# Editing a minibinder against a nonstructural protein

The target, a nonstructural protein or one domain of it: MSNKVLVSVYDKVAGLYSPVMTEVNTDSAIRNFKLGAKQNAQISACPQDYELHLICSMDDETGLVFRSTEEQSAPICLFKAVDLFSAE

The starting binder: MSERERRLEREYREDHRRVARALRRAVERGEISEDMASSLLYMFSFIWLLARRLVKLEEEDDD

Structure prediction before any mutation:
């Protein structure tokens, strides 16, 4: 089974999601989110405002989009930007 | 959401797709790594979010 994840950055202040991005897996999405956030001064100043959310998964062979359960109605938070600055 | 916000969202979403395609081509040509391309796309996404936040808050203040 070959899956990709569709992720988006959530702005908690505005209540908005960025355009969706495709990543190989959640670990890759988290790593790349961290790299992008560290290089952005606005994010580093207000990390409490931003989270990386998993929108859905996609089967790379069929293109079918799915979530962990049929009852799931909301994206899953994969990483909070505040945690970039809490690791000492 | 106002018509101004809707127009900007469409334009920014199209720009995001263009940037994503350009970064993918650069990776295919060996000009940058896959990780660098993904990181740059997240930086663009943050810029997109900041612009959208400002428009949304500006219109709320005008009401």
């Amino acid at each position: 089974m070959s899956n990709k994840v569709l992720v988006s950055v959530y702005d908690k202040v505005a209540g908005l999601y960025s355009p969706v991005m495709t990543e190989v897996n959640t670990d890759s999405a988290i790593r790349n989110f961290k790299l992008g956030a560290k290089q952005n001064a606005q994010i580093s100043a207000c990390p409490q405002d931003y989270e990386l959310h998993l929108i859905c998964s996609m089967d790379d062979e069929t293109g079918l989009v799915f979530r962990s359960t049929e009852e799931q109605s909301a994206p899953i938070c994969l990483f909070k930007a505040v945690d970039l600055f809490s690791a000492e | 959401m106002s018509e101004r916000e809707r127009r900007l969202e469409r334009e920014y979403r199209e720009d995001h797709r263009r940037v994503a395609r350009a970064l993918r081509r650069a990776v295919e040509r060996g000009e940058i790594s896959e990780d660098m391309a993904s990181s740059l796309l997240y930086m663009f996404s943050f810029i997109w979010l900041l612009a959208r936040r400002l428009v949304k808050l500006e219109e709320e203040d005008d009401d």

All structures and changes in binding described here are computed predictions, not measurements.

## Ser39 to Val

In the starting binder, our first template, Ser39 lies on helix 2 against target Leu35. Changing it to Val is computed to be unfavorable, so the template stays. The variant has no reliably predicted pose, and the old contact does not explain why.

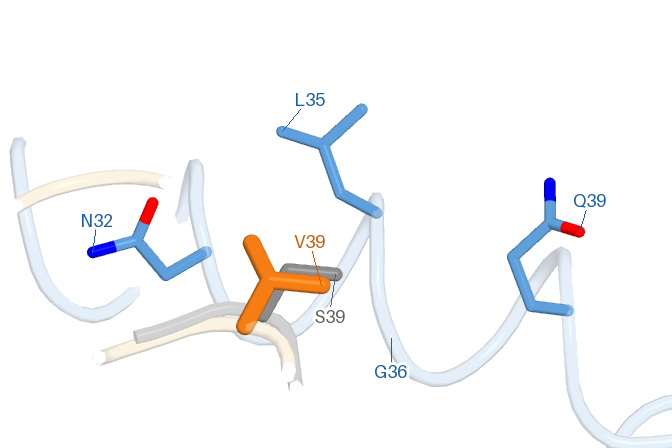
Ser39 to Val beside target Asn32, Leu35, Gly36 and Gln39, with the old side chain gray, the new one orange and target residues blue. Here and below, any dashes link polar atoms that lie close in one sampled model; some don't hold up in repeat predictions, and the text doesn't count them.

## Met43 to Gly

Binder Met43, which rests on Gly36 and Gln39 of a target helix, becomes Gly. The prediction is unfavorable, with no dependable placement, and the edit is dropped. Glycine offers no side chain and tends to loosen helices, either of which could be responsible.

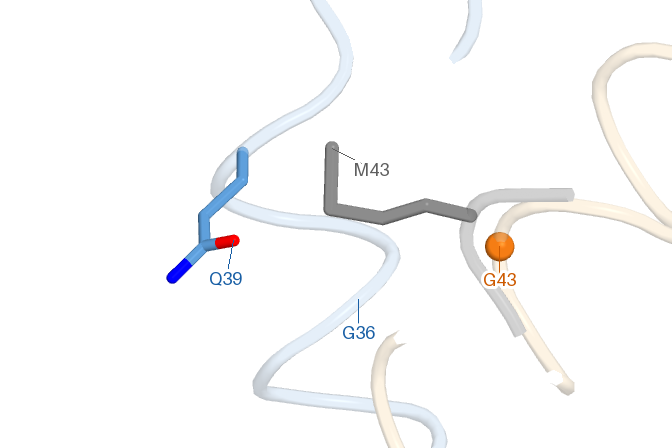
Met43 to Gly, overlaid on the template's pose, near target Gly36 and Gln39.

## His16 to Ile, Ser38 to Asp, Arg53 to Tyr

Binder His16 touches target Pro19, and binder Ser38 hydrogen-bonds to target Glu23 and Asn32. Binder Arg53 forms salt bridges with target Asp11 and Asp49 and a hydrogen bond with target Tyr50. Replacing them with Ile, Asp and Tyr, respectively, is computed to be unfavorable, and none is kept.

The pose is uncertain. Charge is a plausible cause, since the binder loses a cation at one acidic site and gains a carboxylate beside another, but the edits cannot be judged separately.

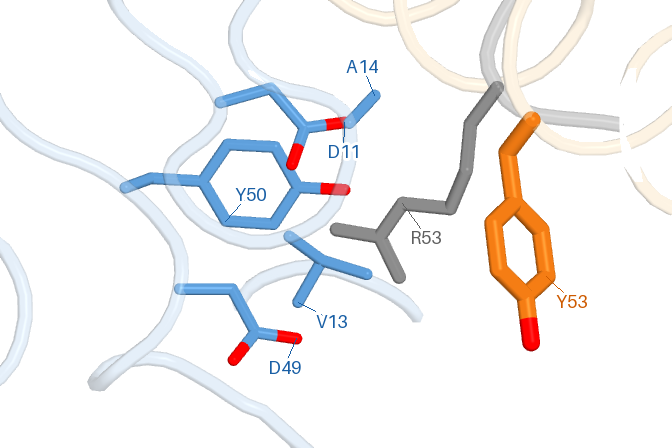
Arg53 to Tyr, overlaid on the template's pose, near target Asp11, Asp49 and Tyr50.

## His16 to Phe

His16, which reaches from binder helix 1 to target Pro19, becomes Phe. The computed effect is neutral, leaving the template unchanged. The new ring meets target Pro19 and Met21, while binder Ser45 loses its contact with that methionine, so one contact may simply replace another.

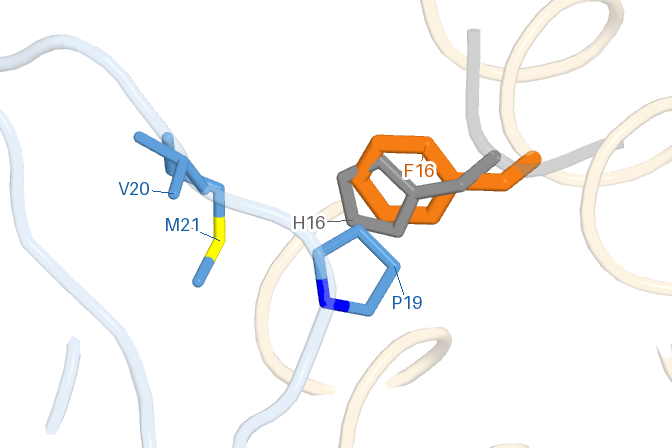
His16 to Phe beside target Pro19, Val20 and Met21.

## Leu49 to Val

Binder Leu49 nestles among target Val9, Leu16, Tyr17, Ser18 and Tyr50. Shortening it to Val is computed to be unfavorable, and Leu stays. No clear pose emerges. Valine probably reaches less deeply into this largely hydrophobic patch, and its β-branching suits a helix less well.

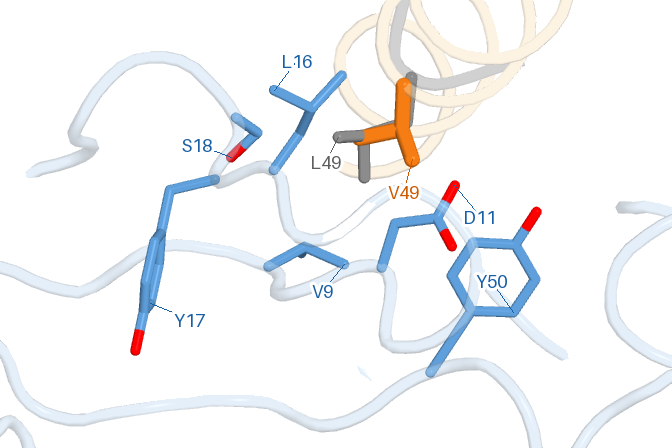
Leu49 to Val, overlaid on the template's pose, among target Val9, Leu16, Tyr17 and Tyr50.

## Ser39 to Val, Ile47 to Asp, Trp48 to Tyr

Binder Ser39, against target Leu35, again becomes Val. Binder Ile47, with no steady partner, becomes Asp, and binder Trp48, over target Ser18 and Pro19, becomes Tyr. The combination is computed to be favorable and becomes the template.

Val39 now touches target Asn32 as well as Leu35, Asp47 grazes target Asn40, and Tyr48 keeps the tryptophan's partners. Since Val39 alone was unfavorable, the gain presumably depends on one or both accompanying edits.

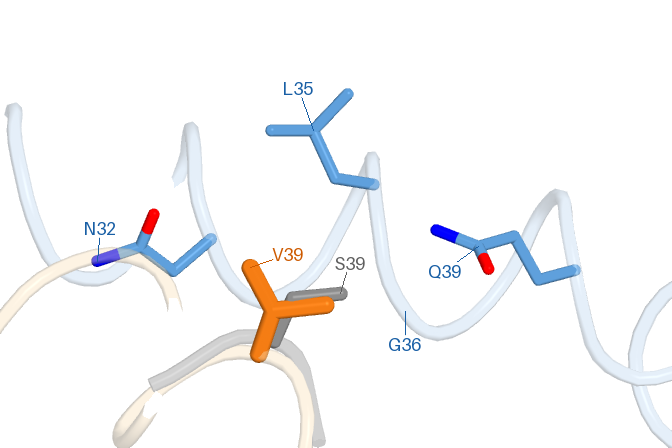
Ser39 to Val with target Asn32, Leu35, Gly36 and Gln39.

## Asp35 to Glu, Tyr42 to Phe

Binder Asp35, salt-bridged to target Arg31, becomes Glu, and binder Tyr42 becomes Phe. The tyrosine sits among target Val9, Met21, Asn32, Phe33 and Leu52, and hydrogen-bonds to target Glu23 and the backbone of target Ala29. The prediction is favorable, and both edits are carried forward.

Glu35 preserves the salt bridge, while Phe42 occupies the same pocket without either hydrogen bond. A buried hydroxyl may not repay the cost of shedding water here, although the longer acid could equally account for the gain.

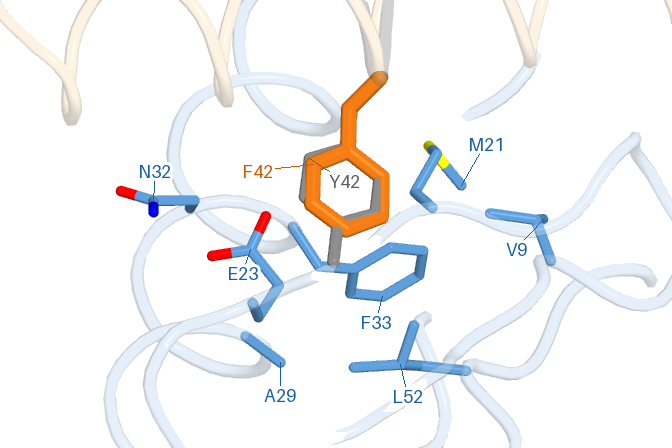
Tyr42 to Phe among target Val9, Met21, Glu23, Phe33 and Leu52.

## Leu41 to Ile, Lys56 to Glu

Binder Leu41 leans on target Met21, and binder Lys56 hydrogen-bonds to the backbone of target Ala14. Changing them to Ile and Glu is computed to be strongly unfavorable, so the template stands.

The binder can no longer be placed reliably. Glutamate cannot donate the lysine's hydrogen bond and may be repelled by the target acids around binder Arg53. Isoleucine's different shape could also contribute.

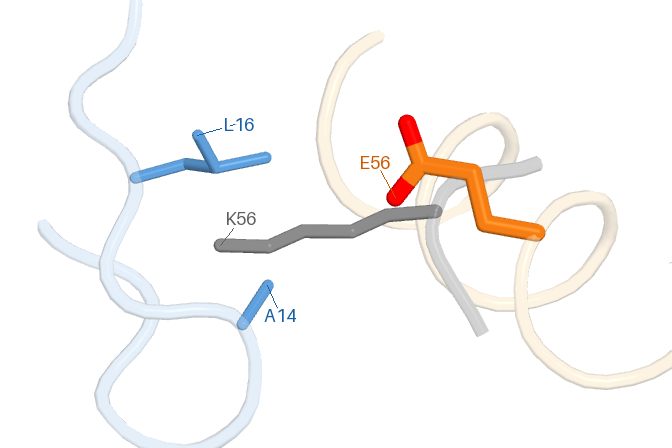
Lys56 to Glu, overlaid on the template's pose, near target Ala14 and Leu16.

## Arg13 to Tyr, Ala22 to Ser, Met43 to Asn

On binder helix 1, Arg13 only brushes target Pro19 and Ala22 has no lasting contact; they become Tyr and Ser. Binder Met43, on target Gly36 and Gln39, becomes Asn. Computed to be favorable, this variant takes over as the template.

Asn43 hydrogen-bonds to target Asn40, while Tyr13 and Ser22 remain as peripheral as their predecessors. Other contacts shift: binder Tyr12 replaces His16 against target Pro19, for example, and binder Ser38 loses its bond to target Glu23. The new hydrogen bond, which Gly43 had no side chain to make, is a plausible contributor, though it is not tested alone.

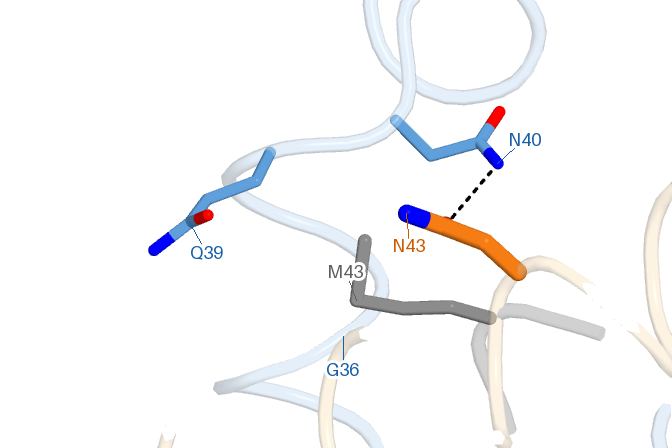
Met43 to Asn beside target Gly36, Gln39 and Asn40.

## Phe44 to Ala

Phe44, on binder helix 2, makes no consistent contact with the target. Trimming it to Ala is computed to be favorable, and the edit joins the template.

Ala44 has no steady partner either. Elsewhere, binder His16 returns to target Pro19 and binder Ser38 regains its bond to target Glu23, while binder Tyr12, Glu35 and Val39 give up some packing. The effect appears indirect: removing the ring may let the helices settle differently.

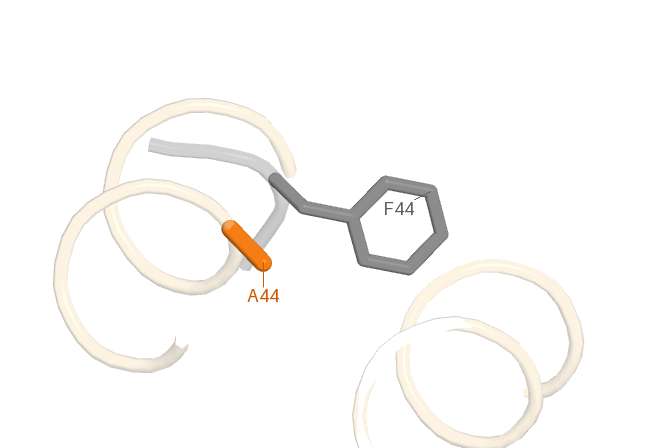
Phe44 to Ala, with no target residue near enough to be drawn.

## Tyr13 to Thr, Arg53 to Phe

Binder Tyr13, now resting on target Pro19, becomes Thr, and binder Arg53, paired with target Asp11 and Asp49, becomes Phe. The computed result is strongly unfavorable, and both edits are discarded. No trustworthy pose is found. Losing the salt bridges seems the likelier cause, though the smaller residue at binder position 13 may add to it.

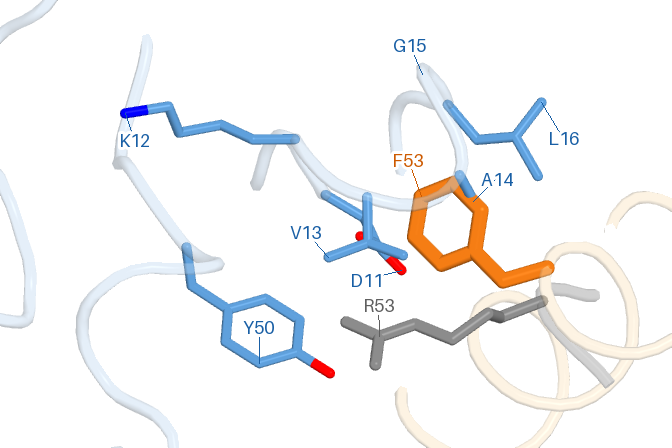
Arg53 to Phe, overlaid on the template's pose, near target Asp11, Val13, Ala14 and Tyr50.

## Asp15 to Lys, His16 to Phe, Ser45 to Ala

Binder Asp15 has no stable target contact, binder His16 touches target Pro19, and binder Ser45 touches target Met21. Switching them to Lys, Phe and Ala is computed to make essentially no difference, so the template is retained. Phe16 and Ala45 keep the same partners, suggesting that these contacts do not require polar side chains.

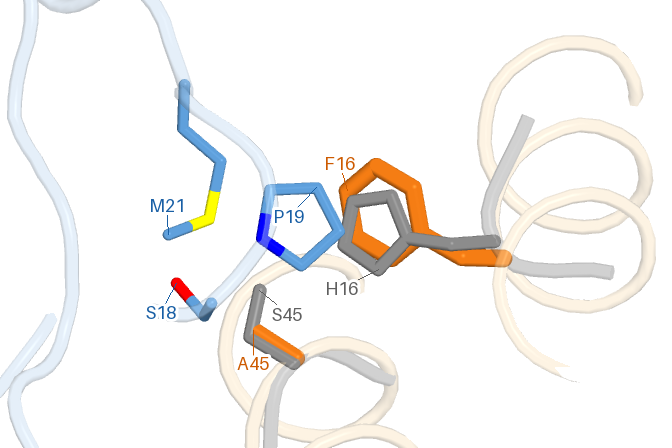
Ser45 to Ala and His16 to Phe beside target Ser18, Pro19 and Met21.

## Phe42 to Tyr, Tyr48 to Phe, Leu49 to Gln

Binder Phe42, in the pocket by target Phe33, reverts to Tyr. Binder Tyr48, over target Ser18 and Pro19, becomes Phe, and binder Leu49, among target Val9, Leu16 and Tyr50, becomes Gln. This set is computed to be strongly unfavorable and is not adopted.

The pose is unresolved. Earlier templates accommodated Tyr42, and Phe48 keeps a ring, so suspicion falls mainly on placing glutamine's polar amide in a hydrophobic site.

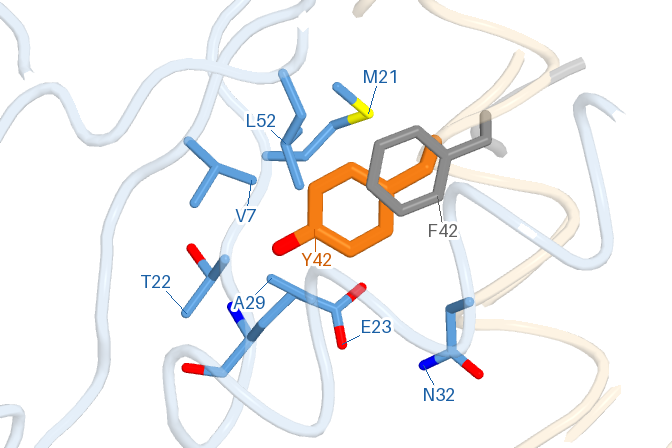
Phe42 to Tyr, overlaid on the template's pose, near target Met21, Glu23, Asn32 and Leu52.

## Phe42 to Tyr, Leu49 to Tyr, Arg53 to Phe

Binder Phe42 and Leu49, which both touch target Val9, each become Tyr, while binder Arg53, at the target's aspartate pair, becomes Phe. The prediction is strongly unfavorable, with no convincing pose, and the template holds. Tyrosine may be too bulky for the leucine's site, and phenylalanine cannot replace the arginine's charge.

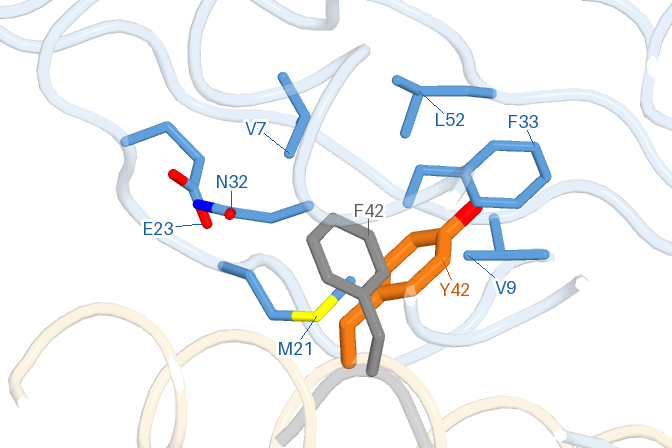
Phe42 to Tyr, overlaid on the template's pose, among target Val9, Met21, Phe33 and Leu52.

## Glu35 to Lys, Phe42 to Ala, Phe46 to Tyr

Binder Glu35 pairs with target Arg31. Binder Phe42 and Phe46 share target Val9 and Phe33, with the second ring also covering target Gly36, Ala37, Asn40 and Ile43. Substituting Lys, Ala and Tyr, respectively, is computed to be strongly unfavorable, and nothing is carried forward.

The binder's placement is doubtful, and each edit could hurt: Lys35 would face a like charge, Ala42 would leave a cavity, and Tyr46 would bring a hydroxyl into mostly nonpolar surroundings.

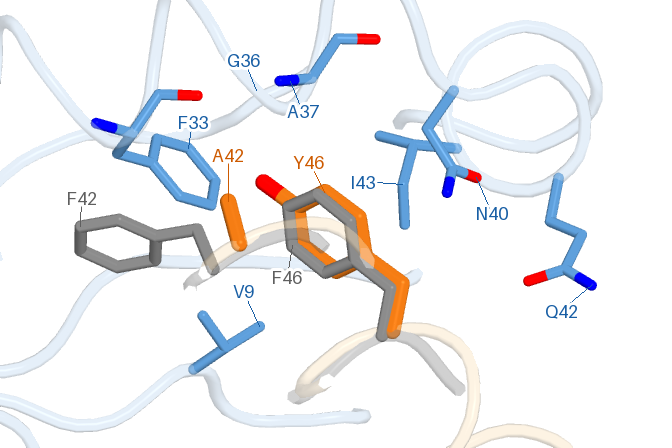
Phe46 to Tyr and Phe42 to Ala near target Val9, Phe33, Ala37 and Ile43.

## Phe46 to Tyr, Arg53 to Phe

Binder Phe46, against target Phe33 and Ile43, becomes Tyr, and binder Arg53, bridging target Asp11 and Asp49, becomes Phe. The pair is computed to be strongly unfavorable and is set aside. There is no reliable pose to inspect. Every variant lacking Arg53 fares worse, which suggests its salt bridges matter, but neither it nor Phe46 is ever edited alone.

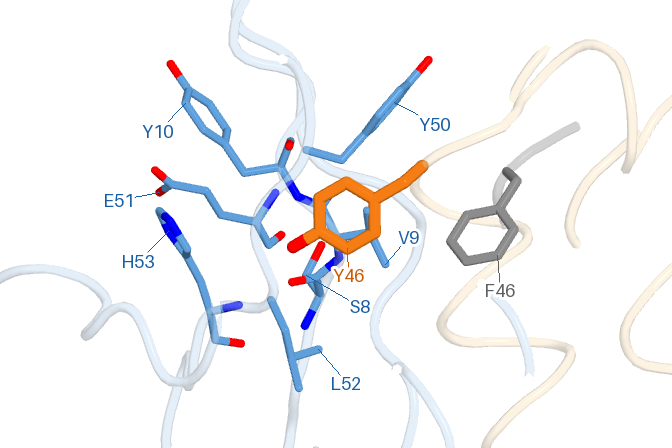
Phe46 to Tyr, overlaid on the template's pose, near target Val9, Tyr50 and Leu52.

## What the predictions favor

The best design is the template established by Phe44 to Ala: MSERERRLEREYYEDHRRVARSLRRAVERGEISEEMASVLLFNASFDYLLARRLVKLEEEDDD

It also carries Arg13 to Tyr, Ala22 to Ser, Asp35 to Glu, Ser39 to Val, Tyr42 to Phe, Met43 to Asn, Ile47 to Asp and Trp48 to Tyr. It is computed to be far more favorable than the start, with a confidently predicted interface.

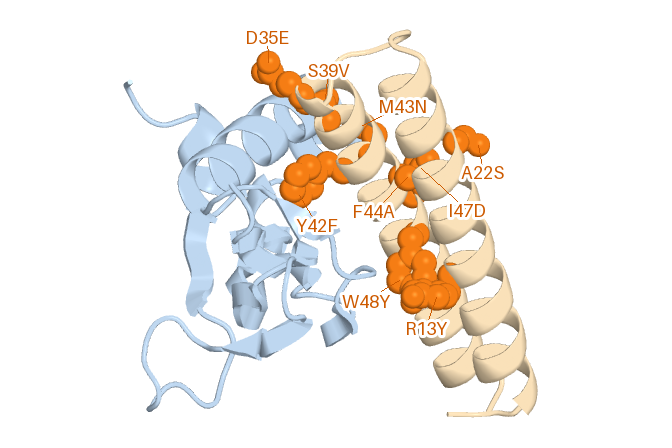
The whole final complex, with the target pale blue, the binder pale orange and side chains that differ from the start as orange spheres.

The predictions favor an interface carried by binder helix 2, with hydrophobic Phe42, Phe46 and Leu49 gathered around target Val9. Complementary charges flank this core: an acid at binder position 35 for target Arg31, and Arg53 for target Asp11 and Asp49. Binder Ser38, Asn43 and Lys56 supply hydrogen bonds, while binder Leu41 covers target Met21 and an aromatic ring at position 48 covers target Pro19. Binder positions 16 and 45 tolerate some change, and position 44 does better with Ala than Phe.

The predictions disfavor Gly at binder position 43 and Val at 49. Less directly, through combined edits, they also argue against shrinking Phe42, adding polar groups to the core, removing Arg53, or reversing the charges at binder positions 35 and 56.